# Side-chain changes in a minibinder against a Delftia Sel1 repeat protein

The target, a Sel1 repeat family protein from Delftia: MNRDKQKKAMRKRYLARINLEAACNAQDSGCLDHAIELYALAAKFGSVEAMVNLGNLYSDSRGKKRNLLAKKLYKDAYKKGCAYGATALGCQYRIEGDLNAARIWFKRALKYGDLWAGDYLVEISPPISSNSFK

The starting minibinder, 76 residues long: MSRRIRLTRREYETFRAYMPEEMRREFDELVEETGRELTEEQIVAFLRRLRIKDGQAYNIVAFHLKEKRGIKLGIR

Backbone model:
Amino acid sequence: MNRDKQKKAMRKRYLARINLEAACNAQDSGCLDHAIELYALAAKFGSVEAMVNLGNLYSDSRGKKRNLLAKKLYKDAYKKGCAYGATALGCQYRIEGDLNAARIWFKRALKYGDLWAGDYLVEISPPISSNSFK
Amino acid sequence: MSRRIRLTRREYETFRAYMPEEMRREFDELVEETGRELTEEQIVAFLRRLRIKDGQAYNIVAFHLKEKRGIKLGIR
Repeated sequence: MNRDKQKKAMRKRYLARINLEAACNAQDSGCLDHAIELYALAAKFGSVEAMVNLGNLYSDSRGKKRNLLAKKLYKDAYKKGCAYGATALGCQYRIEGDLNAARIWFKRALKYGDLWAGDYLVEISPPISSNSFK
Repeated sequence: MSRRIRLTRREYETFRAYMPEEMRREFDELVEETGRELTEEQIVAFLRRLRIKDGQAYNIVAFHLKEKRGIKLGIR
């Protein structure tokens, strides 16, 4: 007897992986619109890496509307256990000048294992000062 | 023009701690061969391999290098 549920889940993981690889190749070739479509498809199939890679494309190359899409993708990745999703959100809020939100997300990233988020947090933390000296 | 990036000891130790064993050994060899002074091409080539093996480690390392060292990772 076939385990149809397990086969369906395996095919979904396979489709996520092949579309992620195709998206990376399209991006490396400069075909950004194609890369976006393939990352979106891989993310639909559950690729956390595609969520953050698509978020990166939106945040690097587009205006305010794409930045909101990027935040959603990073937050979805964070909800799936991705430390970088929190790091990237912190960076977005830092760029926007919302330092309270930025600190929250860098603390979350640090907790999830991105040790560099501690440096990013210190850089925007005011009263111990603008540097580690005081 | 190909620039060279000297990784700090903290960068070297922290990056390798995220990596799976195979990638850690490859990273250690690359660092030994270069004295922690890598070209951008060497970094990009290594990161492409890391991306395949461990996307989470890749994103943490690549983001630090972009944020702190200005390395553009459009070729992945």

The site is largely helical. Binder helix 1 gathers around target Trp116, while helix 4 lies across target Tyr84, Thr87, Cys91 and Tyr120. Salt bridges reach target Asp28, Asp60, Arg94, Asp119 and Glu123.

All structures and changes in binding described here are computed, not measured. Each step modifies the incumbent, the best design so far, and mutations carry forward only where stated. Residues belong to the binder unless labelled as the target's.

## Step 1: Lys66 to Phe and Lys68 to Glu

In helix 4, Lys66 pairs with target Asp60, while Lys68 rests on target Tyr120 and pairs with target Glu123. If both mutations go ahead, the incumbent is predicted to remain by far the better binder. No reliable bound arrangement emerges. Removing both positive charges, and placing an acid near target Glu123, probably spoils the charge match.

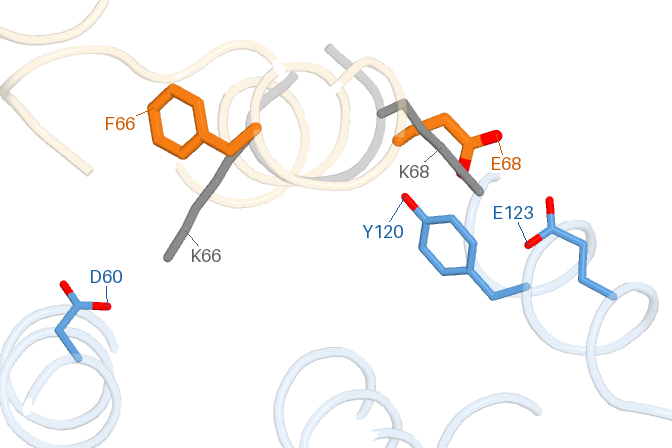
Lys66 to Phe and Lys68 to Glu, with old side chains gray, new ones orange, and target Asp60, Tyr120 and Glu123 blue. These views use one predicted model apiece and draw its polar contacts as dashes; the text goes by what most predictions agree on, which may be fewer bonds.

## Step 2: Tyr18 to Glu and Ile60 to Leu

Tyr18 in helix 1 hydrogen-bonds to the backbone of target Gly113 and Leu115; Ile60 in helix 4 touches target Asp114. The doubly mutated form is predicted to grip the target about as tightly, so the incumbent stays. Glu18 only grazes the tyrosine's partners, while Leu60 adds target Tyr84. Either the hydrogen bonds contribute little or the added packing offsets their loss.

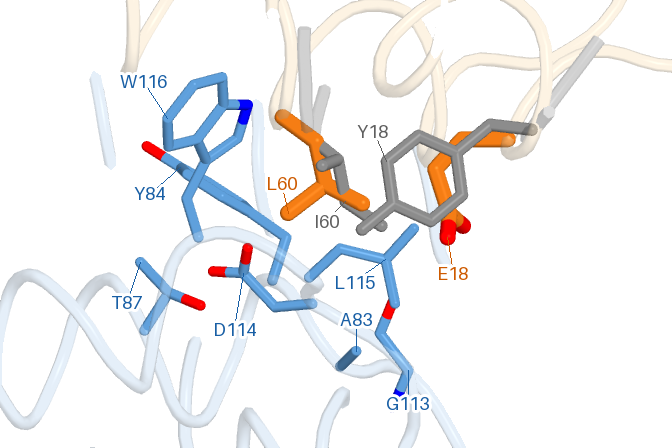
Tyr18 to Glu and Ile60 to Leu, near target Tyr84, Gly113, Asp114 and Leu115.

## Step 3: Phe15 to Asp

Phe15 in helix 1 lies against target Trp116. For the Asp15 variant, we expect binding to be much stronger than the incumbent's, and it takes over. Asp15 hydrogen-bonds to that tryptophan, and His64 gains contact with target Tyr120. The indole has an NH to donate, so an acceptor may serve better here than another ring.

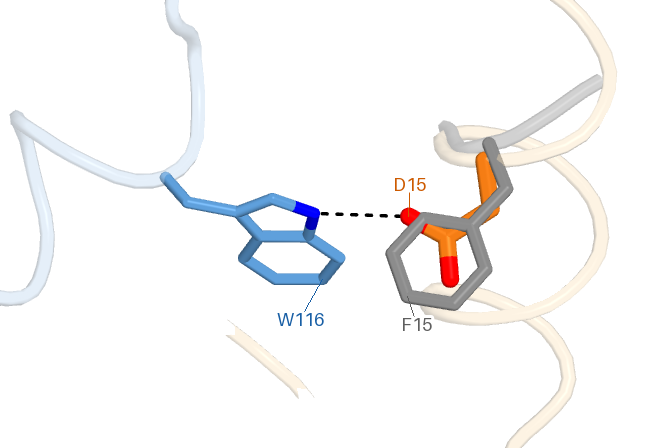
Phe15 to Asp beside target Trp116.

## Step 4: His64 to Tyr and Arg76 to Met

His64 in helix 4 contacts target Trp116 and Tyr120, and the terminal Arg76 touches target Asn56. Applied to the incumbent, the pair favors predicted binding, and both mutations are kept. Tyr64 retains the same aromatic neighbors, while Met76 forms a backbone hydrogen bond with target Gln27. The larger ring may fit more snugly, although either mutation could supply the gain.

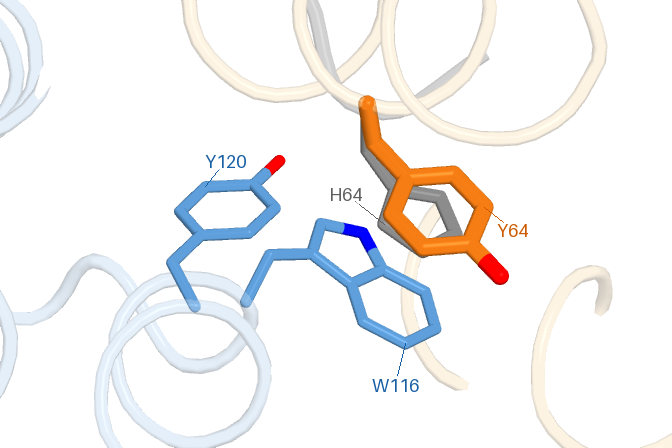
His64 to Tyr with target Trp116 and Tyr120.

## Step 5: Phe63 to Met and Tyr64 to Phe

In helix 4, Phe63 sits among target Tyr84, Thr87, Cys91 and Tyr120, and Tyr64 meets target Trp116 and Tyr120. When these mutations enter the incumbent, predicted binding declines sharply. Met63 loses target Thr87, and Phe64 has a backbone hydrogen bond to target Tyr120 but no longer packs against it. Poorer filling of this aromatic patch probably outweighs contacts gained elsewhere.

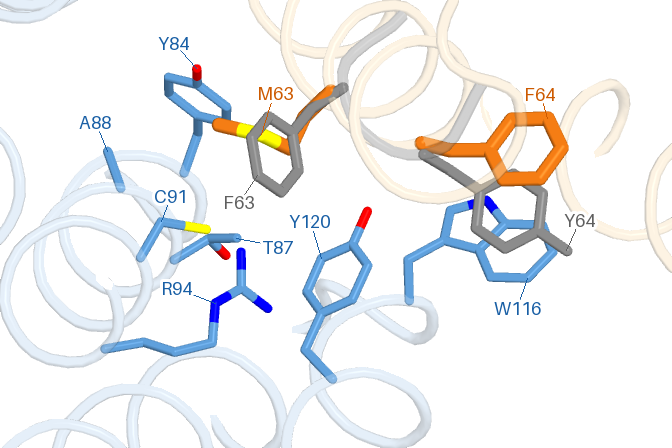
Phe63 to Met and Tyr64 to Phe among target Tyr84, Thr87, Cys91, Trp116 and Tyr120.

## Step 6: Asp54 to Asn

Asp54 occupies a loop and has no lasting contact with the target. If it becomes Asn, the incumbent is expected to be much the better binder. Asn54 is similarly unengaged, yet Arg10 and Glu11 lose their target contacts as Tyr18 and Met19 meet target Trp116. Local contacts do not explain the result; the aspartate may help shape the binder itself.

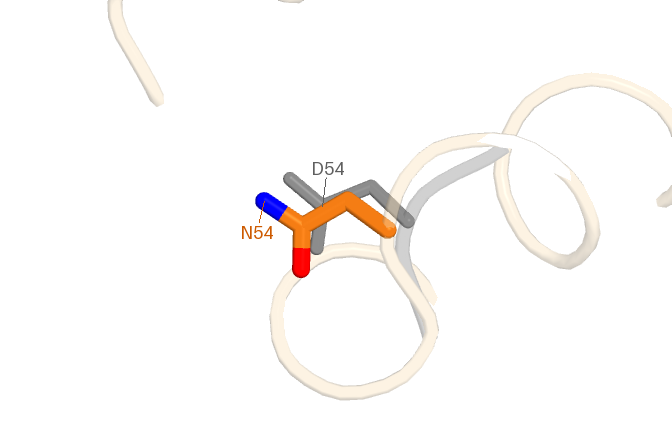
Asp54 to Asn, with no target residue close enough to draw.

## Step 7: Tyr18 to Val and Phe63 to Arg

Tyr18 bonds to the target backbone at Gly113 and Leu115, and Phe63 fills the patch around target Tyr84 and Cys91. The form with both mutations is modelled to grip far less tightly. The binder shifts, with Val18 against target Trp116 and Arg63 hydrogen-bonding to target Asn56 and Tyr74. These bonds seem a poor exchange for ring packing, though Val18 may share responsibility.

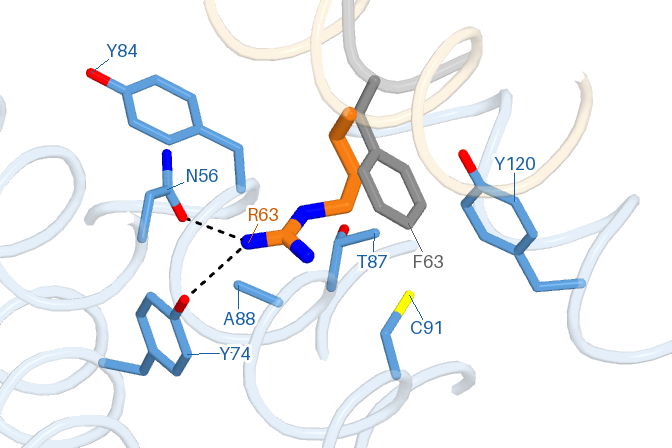
Phe63 to Arg among target Asn56, Tyr74, Tyr84, Ala88 and Tyr120.

## Step 8: Arg10 to Phe and Arg51 to His

Arg10 in helix 1 touches target Trp116 and pairs with target Asp119; Arg51 in helix 3 pairs with target Asp28. For this variant, we expect far weaker binding than the incumbent's. The binder cannot be placed with confidence. Neither phenylalanine nor a mostly neutral histidine replaces the charge of arginine, so lost salt bridges are a likely cause.

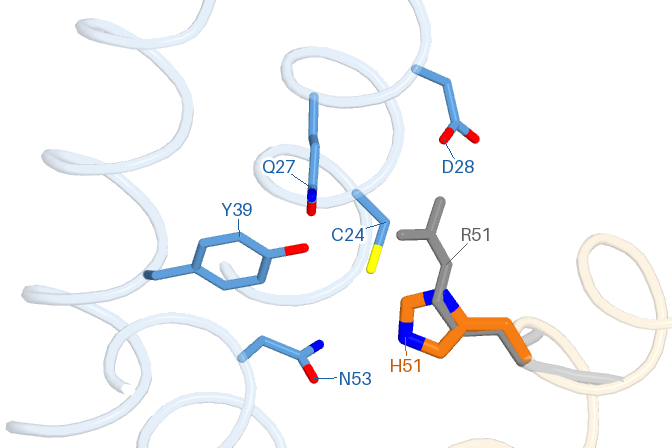
Arg51 to His near target Cys24 and Asp28, with the variant overlaid on the earlier design's pose.

## Step 9: Leu38 to Pro and Asn59 to Phe

Leu38 lies in a loop without persistent target contact, and Asn59 in helix 4 touches target Tyr84. Applied to the incumbent, these mutations are computed to favor binding, and both carry forward. Phe59 spans target Glu49, Val52, Asn53 and Tyr84. Gln56 gains target Cys82, and Ile75 gains target Asn56 and Asp60. Broader packing plausibly helps, although Pro38, still unengaged, could contribute by stiffening its loop.

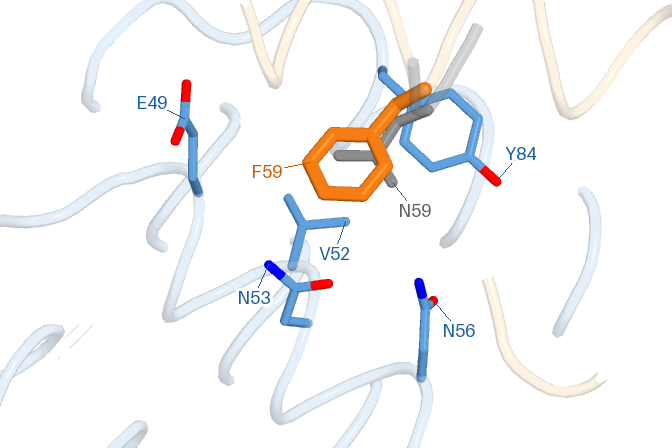
Asn59 to Phe beside target Glu49, Val52, Asn53 and Tyr84.

## Step 10: Arg51 to Ser and Glu67 to Asn

Arg51 pairs with target Asp28. Glu67 in helix 4 pairs with target Arg94 but lies near the like-charged target Glu123. When both mutations are introduced, modelled binding falls steeply. In a shifted pose, Ser51 only brushes target Cys24, while Asn67 touches target Cys91 and hydrogen-bonds to target Arg94. Arg48 takes over target Asp28, apparently without making up for the original salt bridges.

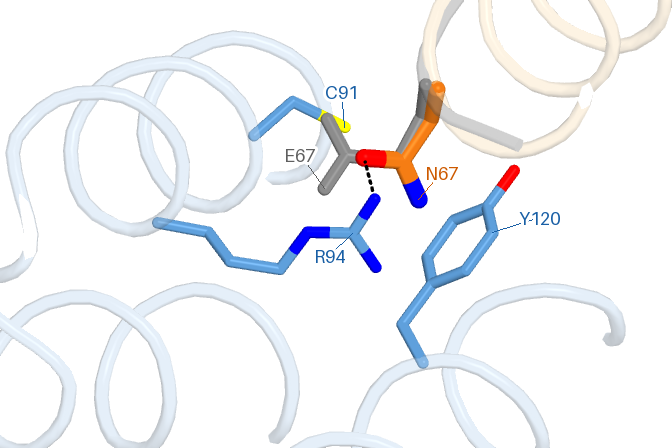
Glu67 to Asn near target Cys91, Arg94 and Tyr120, with the old binder overlaid on the new pose.

## Step 11: Arg51 to Val

Here Arg51, the partner of target Asp28, changes alone. If valine replaces it, the incumbent is predicted to be the better binder by a wide margin. Val51 touches target Glu49 and Arg48 again pairs with target Asp28, but Asp15, Gln56 and Ile75 each lose some packing. This suggests that the bridge seats the binder best when it comes from position 51.

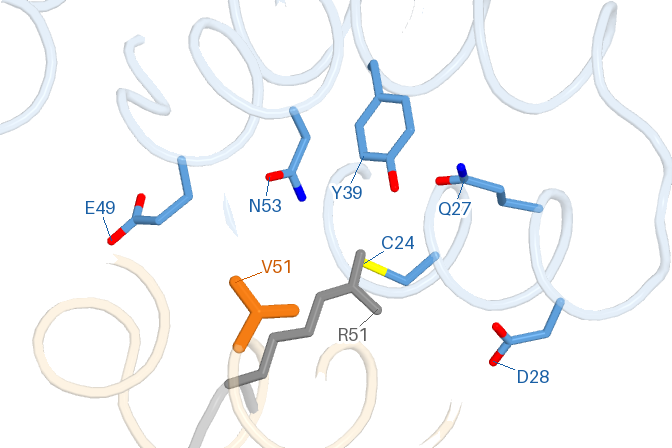
Arg51 to Val near target Cys24, Asp28 and Glu49.

## Step 12: Thr14 to Trp and Phe59 to Lys

Thr14 in helix 1 nestles against target Leu115 and Trp116; Phe59 covers target Glu49, Val52, Asn53 and Tyr84. The resulting form is predicted to hold the target far less tightly. Its placement is too uncertain to assign contacts. Tryptophan may overcrowd a small space, and lysine may put charge against the nonpolar parts of target Val52 and Tyr84.

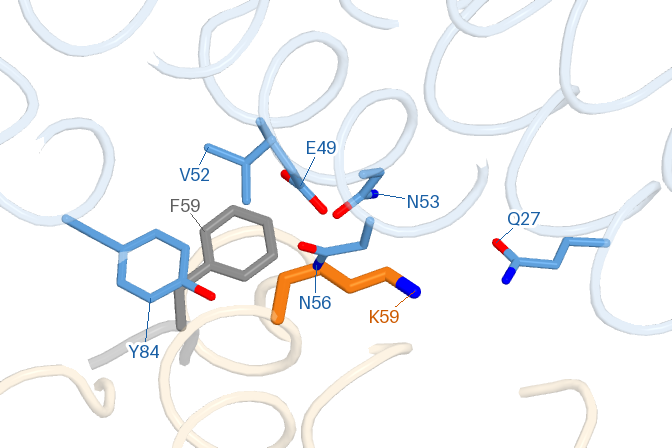
Phe59 to Lys with target Glu49, Val52, Asn53 and Tyr84.

## Step 13: Gln56 to Leu and Phe59 to Leu

In helix 4, Gln56 touches target Cys82, and Phe59 covers the surface around target Val52. For the double leucine variant, we expect much weaker binding than the incumbent's. Leu56 scarcely reaches the target, Leu59 keeps only target Val52 and Tyr84, and Ile75 loses its packing. Hydrophobicity alone appears insufficient without the reach and shape of the original side chains.

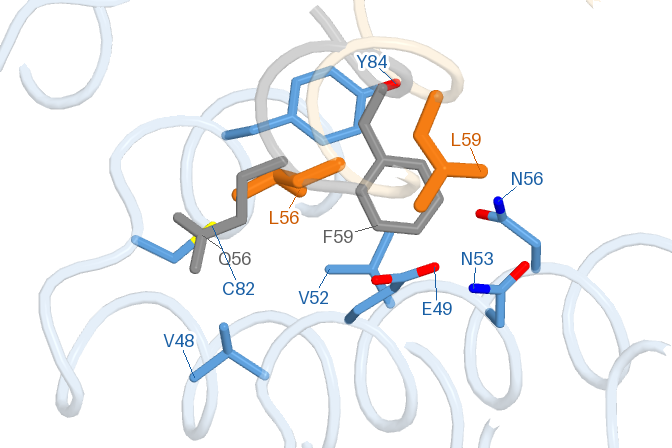
Gln56 to Leu and Phe59 to Leu near target Glu49, Val52, Cys82 and Tyr84.

## Step 14: Ile60 to Met

Ile60 now contacts target Tyr84 and Asp114. Applied to the incumbent, methionine is predicted to be roughly neutral for binding, and it is not retained. Met60 keeps both partners, while Tyr18 trades its bond to the backbone of target Gly113 for one to that of target Trp116. As leucine also suggests, position 60 seems to accept similarly sized hydrophobic residues.

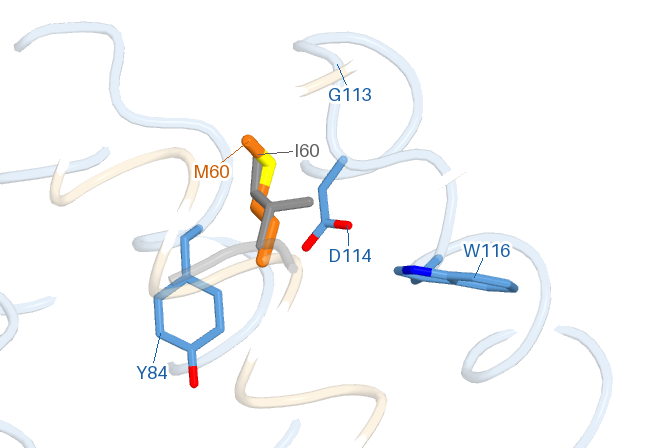
Ile60 to Met beside target Tyr84, Gly113, Asp114 and Trp116.

## Step 15: Asp54 to Tyr and Lys68 to Arg

Asp54 now skims target Glu49, and Lys68 still engages target Tyr120 and Glu123. When the two mutations enter the incumbent, computed binding drops markedly. No dependable complex results. Because arginine preserves the charge, and even asparagine is costly at position 54, losing the aspartate is a plausible cause, though Arg68 is not tested alone.

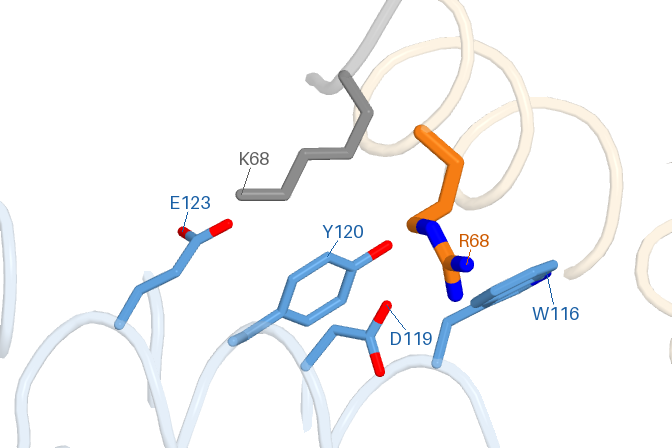
Lys68 to Arg near target Tyr120 and Glu123, with the variant overlaid on the earlier design's pose.

## Step 16: Arg51 to Glu

This mutation reverses the charge of the residue paired with target Asp28. If it goes ahead, the incumbent is expected to remain a far better binder. The variant has no well-defined position on the target. A salt bridge probably gives way to repulsion between carboxylates, consistent with every other replacement of Arg51 faring poorly.

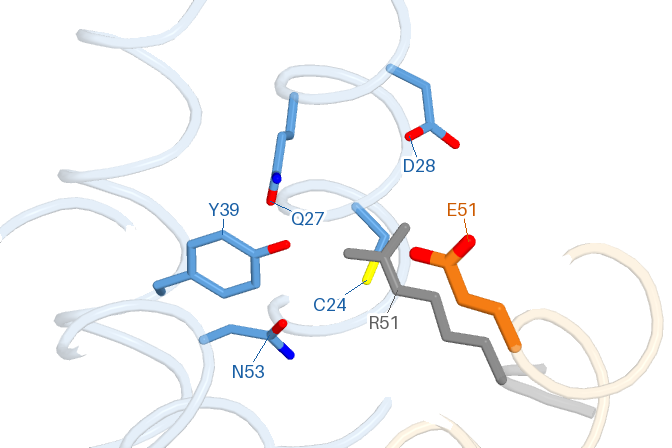
Arg51 to Glu near target Gln27 and Asp28, with the variant overlaid on the earlier design's pose.

## Step 17: Phe59 to Ile and Lys68 to His

Phe59 lies over target Glu49, Val52, Asn53 and Tyr84; Lys68 meets target Tyr120 and Glu123. This form of the binder is modelled to grip much more loosely. The pose moves, and Ile59 exchanges target Val52 and Asn53 for target Val48 and Cys82. His68 hydrogen-bonds to target Tyr120 but lacks the salt bridge, and Arg51 switches from target Asp28 to target Glu49. Altered shape, lost charge or both may displace the binder.

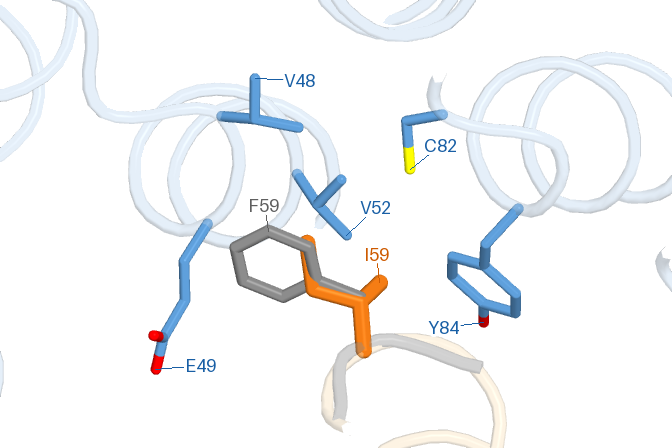
Phe59 to Ile near target Val48, Glu49, Cys82 and Tyr84, with the old binder overlaid on the new pose.

## Step 18: Phe63 to Tyr and Lys68 to Leu

Phe63 contacts target Tyr84, Thr87, Cys91 and Tyr120, and Lys68 pairs with target Glu123. For this variant, binding is expected to be far weaker than the incumbent's. No trustworthy contacts can be assigned. The added hydroxyl may be hard to accommodate, and leucine cannot form a salt bridge, but the two effects cannot be separated.

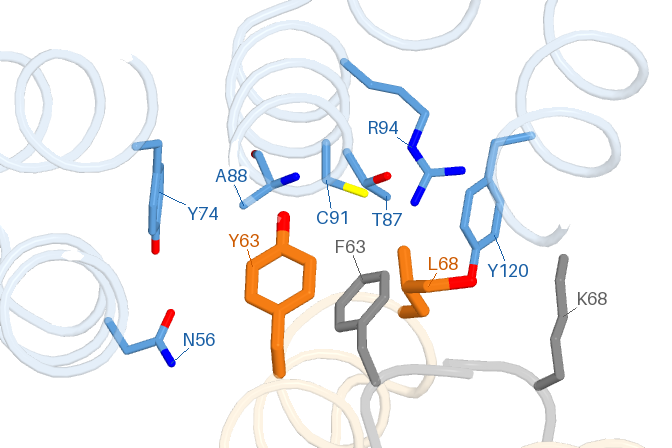
Phe63 to Tyr and Lys68 to Leu among target Thr87, Ala88, Cys91 and Tyr120.

## Step 19: Tyr18 to Arg and Ile75 to Val

Tyr18 bonds to the backbone of target Gly113 and Leu115, and Ile75 in the terminal loop rests on target Asn56, Leu57 and Asp60. Applied to the incumbent, the pair strongly disfavors predicted binding. Arg18 engages target Trp116 and Asp119, which Arg10 loses, and Val75 merely grazes target Gln27. The new arginine may only displace an existing partner, while valine seems too short to preserve the packing.

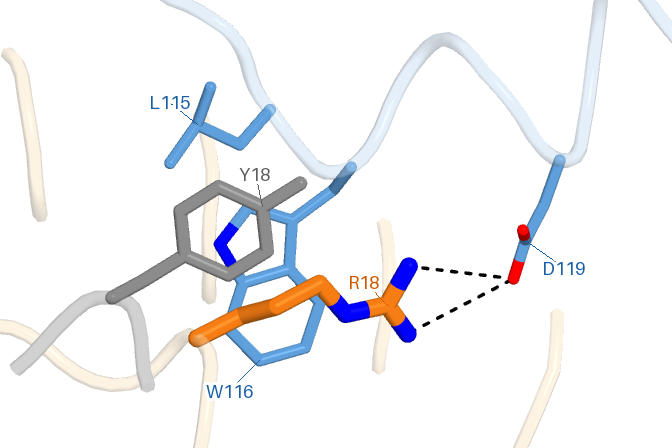
Tyr18 to Arg near target Leu115, Trp116 and Asp119, with the old binder overlaid on the new pose.

## The resulting design

The best design overall is the one formed in step 9: MSRRIRLTRREYETDRAYMPEEMRREFDELVEETGREPTEEQIVAFLRRLRIKDGQAYFIVAFYLKEKRGIKLGIM

It carries Phe15 to Asp, Leu38 to Pro, Asn59 to Phe, His64 to Tyr and Arg76 to Met. Its interface is confidently modelled, and it is predicted to bind far better than the starting design. Of these mutations, only Phe15 to Asp is tested in isolation.

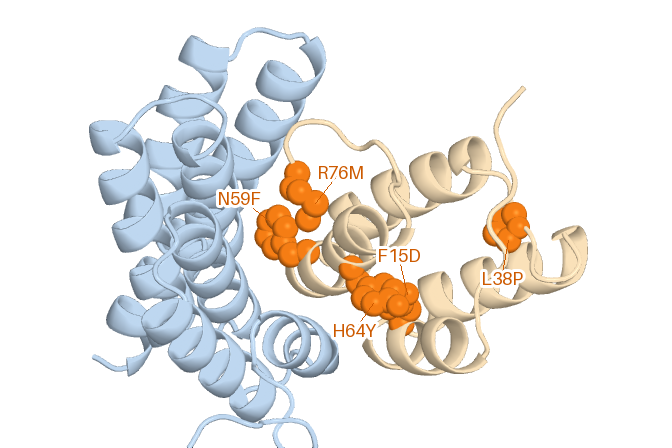
The final complex, with the target pale blue, the binder pale orange and side chains that differ from the start as orange spheres.

## What this target wants from a binder

The predictions favor aromatic packing from helix 4: Phe59 over target Val52 and Tyr84, Phe63 against target Thr87 and Cys91, and Tyr64 beside target Trp116 and Tyr120. On helix 1, they favor the hydrogen-bond acceptor Asp15 over a ring next to target Trp116. Position 60 appears permissive, accommodating isoleucine, methionine and probably leucine.

Around this core, the predictions favor basic side chains facing the target's acids. The case is clearest for Arg51 with target Asp28. Support for Arg10 with target Asp119 and Lys68 with target Glu123 is less direct, because they change only alongside other residues. The same holds for Glu67 with target Arg94, and for the packing of Ile75.

On the evidence of single mutations, the predictions argue against replacing Arg51 or Asp54, even though the latter hardly meets the target. Paired mutations also caution against non-aromatic residues at position 59, departures from phenylalanine at 63 and any of the tested substitutes for Lys68. New contacts are not favored when they come at the cost of these established ones.